The target was a HAD family hydrolase from Eubacteriales, with this sequence: MAQVKAVLFDMDGLMFDTECLASDFWKQAGAEAGVAISEEFLIYSRGSRSQEMERLFYRCHGEHTDFKGIRRRKRELLIHYLDTHEIPVKPGLYSLLEWLKKHHYKIWLTTSTESSRALRYVESAGVKDYFDGFVCGDMVEHAKPDPEIFLRAADAAGVPPSECVVLEDSFNGIRAAIDGGFIPVMVPDLMQPTQELLLKLAAKPETLEGVIAFLERRI

The starting binder was a nanobody of 122 residues: QVQLVESGGGVVQAGGSLRLSCAASGSSYDIPLMAWYRQAPGNVRRLVAAIFRSGTVANYEDSVRGRFTISRDNAENTVSLQMNSLKPEDTAIYYCNVKWDDPGSTYTQSSWGQGTQVTVSS

The site included a target loop running from Glu86 to Gly92, the adjoining helix bearing Tyr94 and Glu98, and a stretch from Glu123 to Tyr130. The nanobody met it with its three complementarity-determining loops (CDRs) and part of its framework. Residues are numbered sequentially along each chain, rather than by an antibody scheme. All structures and binding effects described here were computed, and none was measured in a laboratory.

The starting design served as the current lead for the first variant, which combined S54K and A58K in CDR2. Binder Ser54 had hydrogen-bonded to target Glu98, and binder Ala58 had rested against target Tyr130. Predicted binding was far weaker, and the complex could not be modelled with confidence. Long, charged side chains may have fitted poorly here, although neither edit could be blamed individually.

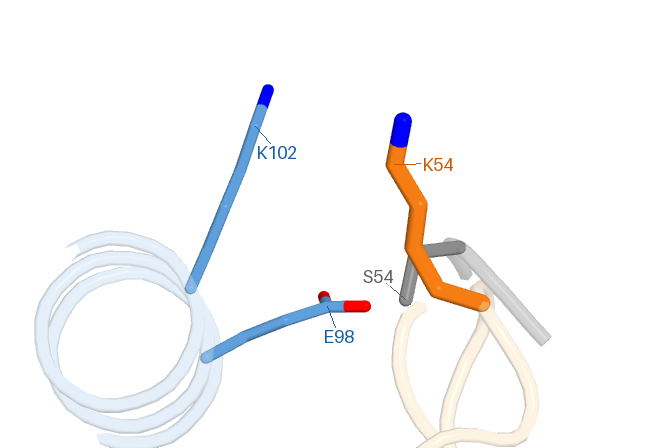
The S54K edit beside target Glu98 and Lys102, with the old side chain in gray, the new one in orange and target residues in blue. Only one of the repeated predictions is pictured each time, with dashes for its possible hydrogen bonds; some don't hold up in repeat predictions, and the text doesn't count them.

K99Y replaced a CDR3 lysine that formed a salt bridge with target Glu86 and lay against target Tyr94. This variant ranked far worse than the current lead. No reliable binding geometry emerged, but tyrosine carries no positive charge, so losing the pairing with Glu86 was a plausible cause.

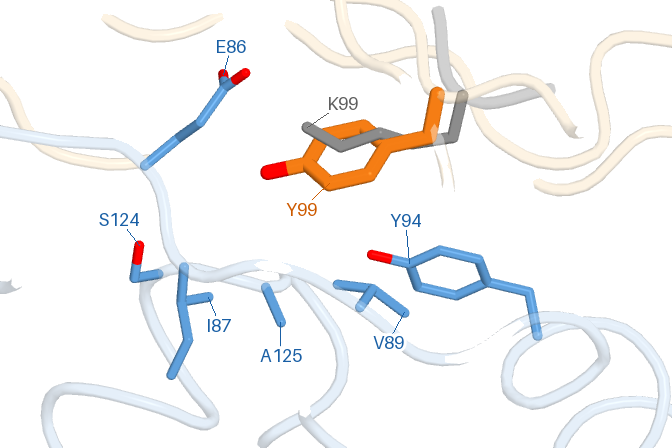
The K99Y edit among target residues including Glu86, Val89 and Tyr94.

In CDR2, F52V altered a phenylalanine that touched target Tyr94, Glu98 and Tyr130. Computed binding went down. Valine kept the contacts with Glu98 and Tyr130, and binder Ala58 gained a backbone hydrogen bond to target Asp129, but the contact with Tyr94 disappeared. Valine was probably too short to span the two tyrosines.

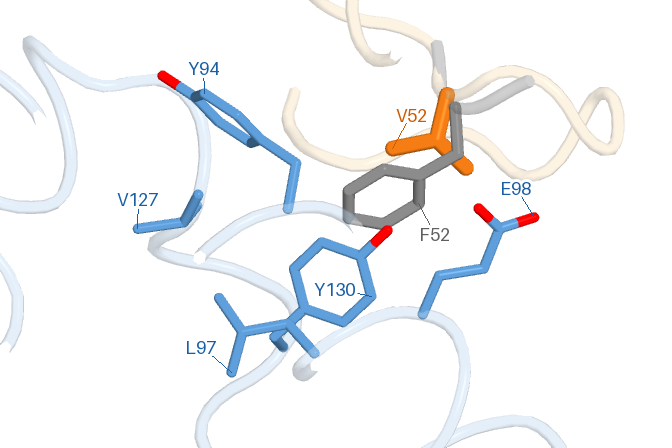
The F52V edit with target Tyr94, Glu98 and Tyr130.

Y107R changed a CDR3 tyrosine that only grazed target Asp17, Val89 and Pro91. The variant came out far ahead in the prediction and became the current lead. Arginine formed a salt bridge with Asp17 and lay along target Pro88, while binder Thr108 gained a hydrogen bond to the backbone of target Lys90. A long, positive side chain apparently made use of an acidic group that tyrosine had scarcely engaged.

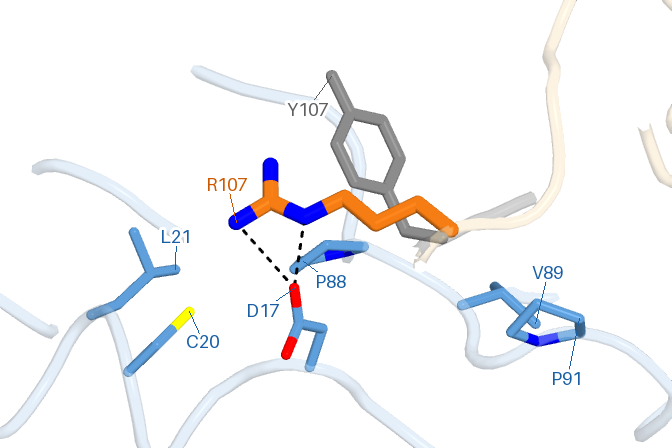
The Y107R edit with target Asp17, Pro88, Val89 and Pro91.

With Arg107 retained, D101L and T108Y were introduced together. Binder Asp101 had touched target Pro91 and hydrogen-bonded to the Gly92 backbone, close to the like-charged target Glu209. Binder Thr108 had hydrogen-bonded to the backbone of target Val89 and Lys90. The pair was predicted to be very harmful, and the nanobody's placement became uncertain. The hydrogen bonding along this target loop may have been disrupted by either edit or both.

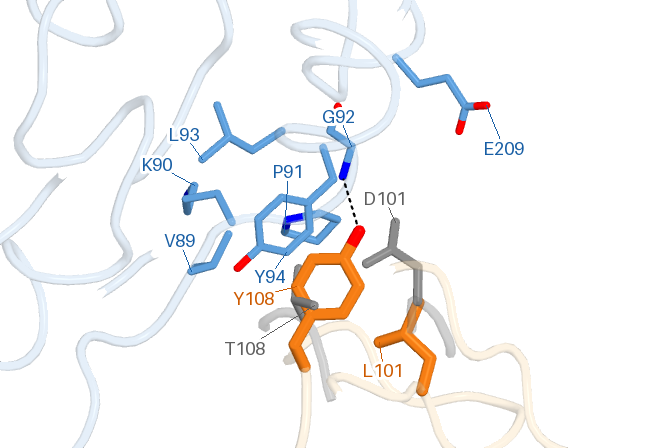
The D101L and T108Y edits with target Val89 through Tyr94 and Glu209.

N59V exchanged a CDR2 asparagine that sat against target Gly126. Relative to the current lead, computed binding fell sharply. Valine made only a glancing contact with target Asp129, and binder Leu47 also lost its contact with Gly126. A nonpolar side chain that branches near its own backbone may have prevented a close approach to this turn.

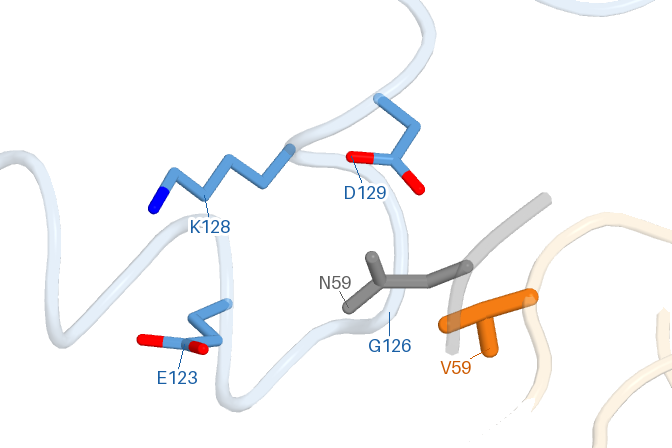
The N59V edit with target Glu123, Gly126, Lys128 and Asp129.

The next variant paired F52M with T108S. Binder Phe52 had spanned target Tyr94, Glu98 and Tyr130, while binder Thr108 had bonded to the backbone of target Val89 and Lys90. Predicted binding was much stronger, and both edits joined Y107R in the current lead. Methionine reached both tyrosines, though not Glu98. Serine kept the backbone-to-backbone bond and packing with Val89 but lost threonine's other hydrogen bonds. Elsewhere, binder Ala50 and Ser54 gained packing against target Gly126 and Glu98, respectively, and binder Ala58 paired its backbone with that of target Asp129. A flexible methionine and a smaller serine may have let the surfaces settle together, but their contributions could not be separated.

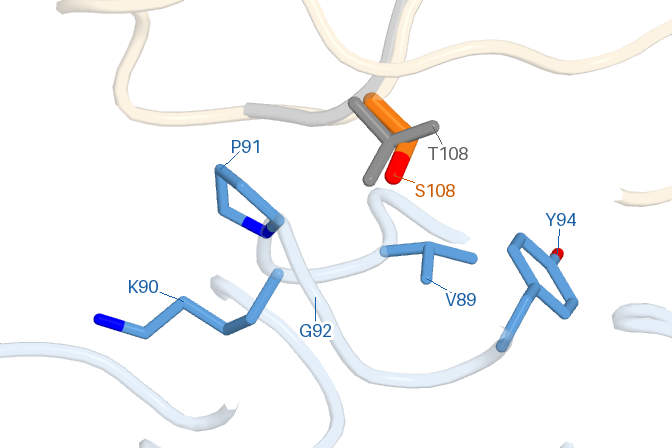
The T108S edit with target Val89, Lys90, Pro91 and Tyr94.

N59L replaced binder Asn59, which now touched target Gly126 and Lys128 and hydrogen-bonded to the Lys128 backbone. The variant ranked far below the current lead. Leucine lay against target Glu123 and Gly126, and binder Ala50 lost its contact with Gly126. Although similar to asparagine in shape, leucine lacks a polar amide, which probably mattered beside exposed backbone.

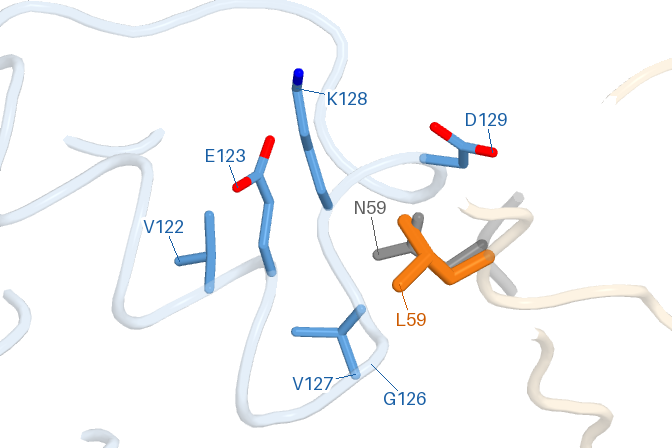
The N59L edit with target Glu123, Gly126 and Lys128.

S108N changed the binder serine that rested on target Val89 and paired with its backbone. The edit was predicted to be harmless but offered no clear gain, and it was not kept. Asparagine preserved both interactions and also touched target Tyr94, suggesting that the backbone pairing counted for more than added side-chain contact.

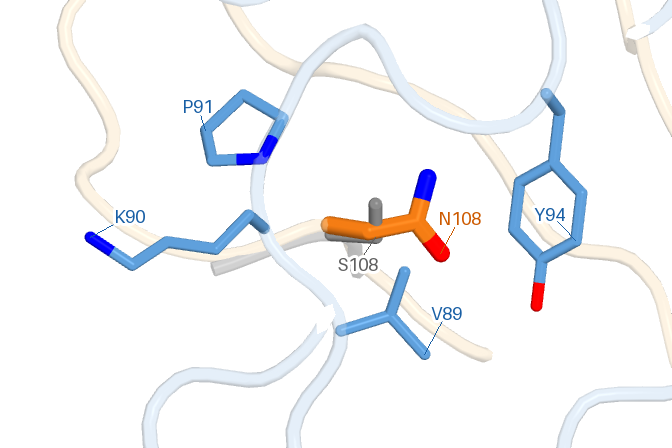
The S108N edit with target Val89, Lys90, Pro91 and Tyr94.

Nearby, T106S trimmed a CDR3 threonine that merely brushed target Lys90 and Pro91. Computed binding was essentially unchanged, so the current lead stood. Serine still skimmed Pro91, and binder Asn59 gained a contact with target Glu123. The missing methyl group seemed to contribute little at this edge of the interface.

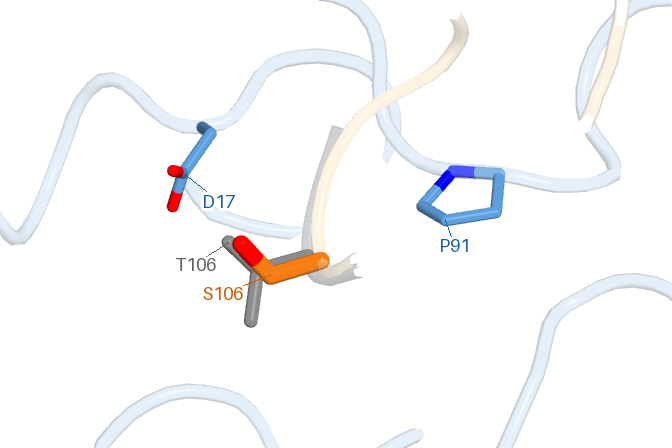
The T106S edit with target Asp17 and Pro91.

D101L was then tested alone, removing the binder aspartate that touched target Pro91 and bonded to the Gly92 backbone near Glu209. It came out far behind in the prediction. Leucine found no stable contact, binder Arg107 lost its packing against target Asp17 and Pro88, and binder Ser108 lost its backbone bond to target Val89. Aspartate thus appeared to hold CDR3 in position, a role that outweighed any repulsion from Glu209.

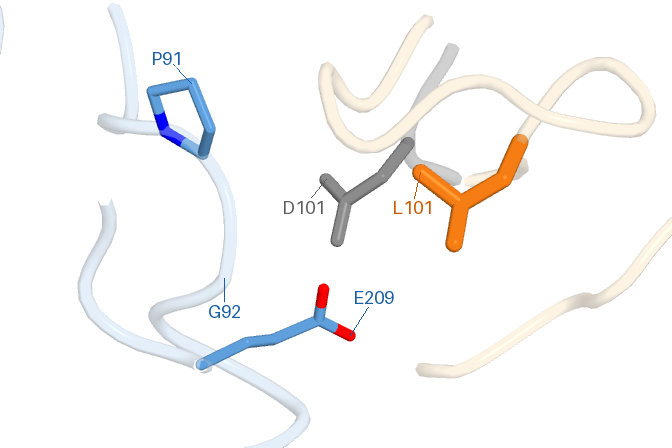
The D101L edit with target Pro91, Gly92 and Glu209.

N59R put arginine in place of the asparagine that lay against target Gly126 and bonded to the Lys128 backbone. Predicted binding weakened greatly. Arginine nevertheless touched both residues and formed salt bridges with target Glu123 and Asp129. These new contacts did not explain the decline; the lost hydrogen bond and a positive charge beside Lys128 may have outweighed them.

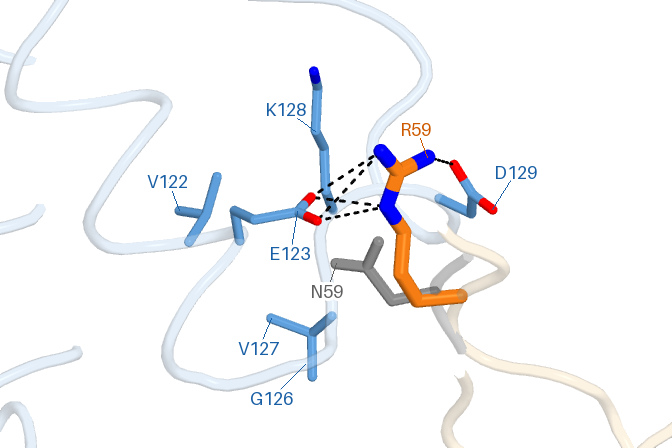
The N59R edit with target Glu123, Gly126, Lys128 and Asp129.

T106M and S108Q together altered binder Thr106, in light contact with target Lys90 and Pro91, and binder Ser108, paired with target Val89. This combination ranked much worse than the current lead. Methionine hardly reached Pro91, glutamine touched target Tyr94 instead of Val89, and binder Asp101 lost its bond to target Gly92. The added bulk probably displaced CDR3, though neither edit was tested alone.

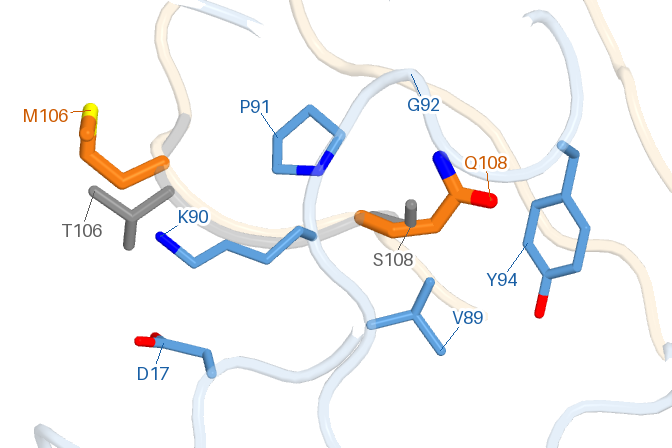
The T106M and S108Q edits with target Val89, Pro91, Gly92 and Tyr94.

Another variant combined A58T with R107A. Binder Ala58 had bonded to the backbone of target Asp129 and touched Tyr130, while binder Arg107 had engaged target Asp17 and Pro88. Computed binding dropped steeply. Threonine only grazed Asp129, and alanine, without the salt bridge, lightly touched target Val89 and Pro91. CDR2 contacts also shifted: binder Ala50, Ser54 and Thr56 lost packing, while binder Val57 and Asn59 picked up target Tyr130 and Asp129, respectively. Either disturbance could have contributed.

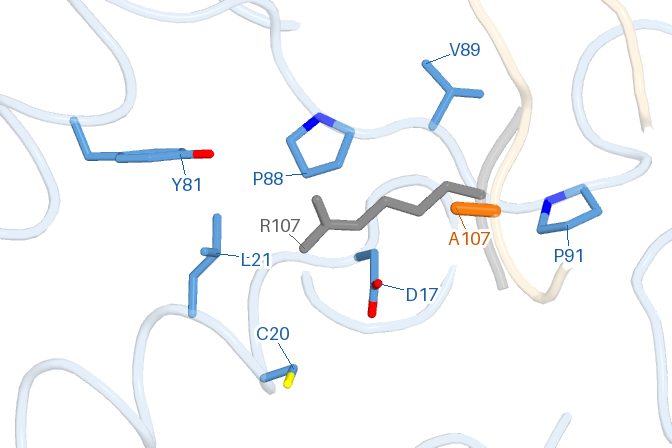
The R107A edit with target Asp17, Pro88, Val89 and Pro91.

The best design overall carried F52M, Y107R and T108S. It ranked far better than the start and had a confidently predicted interface. Its sequence was: QVQLVESGGGVVQAGGSLRLSCAASGSSYDIPLMAWYRQAPGNVRRLVAAIMRSGTVANYEDSVRGRFTISRDNAENTVSLQMNSLKPEDTAIYYCNVKWDDPGSTRSQSSWGQGTQVTVSS

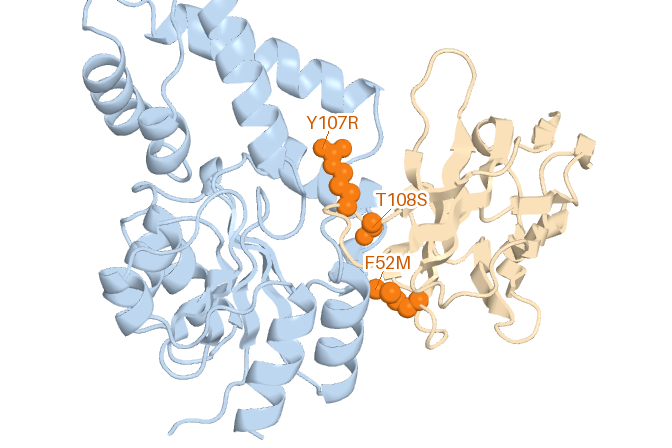
The whole final complex, with the target in pale blue, the binder in pale orange and the F52M, Y107R and T108S side chains as orange spheres.

Taken together, the predictions favored a binder whose CDR3 followed the target loop closely. This meant positive side chains at binder positions 99 and 107, facing target Glu86 and Asp17, an aspartate at 101 bonding to target Gly92, and a compact polar residue at 108 that allowed backbone pairing with target Val89. In CDR2, they favored a hydrophobic residue at 52 long enough to reach target Tyr94 and Tyr130, and asparagine at 59 against the turn at target Gly126. Small residues also seemed preferable at 54 and 58, although that evidence came from paired edits. Untested contacts completed the modelled interface, including binder Pro32 and Leu33 on target Tyr94, binder Arg65 on target Asp129, and binder Ser110 and Trp112 on target Glu86. The predictions argued against shortening residue 52 to valine, removing the charge at 99, or trading the hydrogen bonds of Asn59 and Asp101 for hydrophobic contact or, at 59, extra salt bridges. More tentatively, they disfavored bulky side chains at 54, 58 and 108.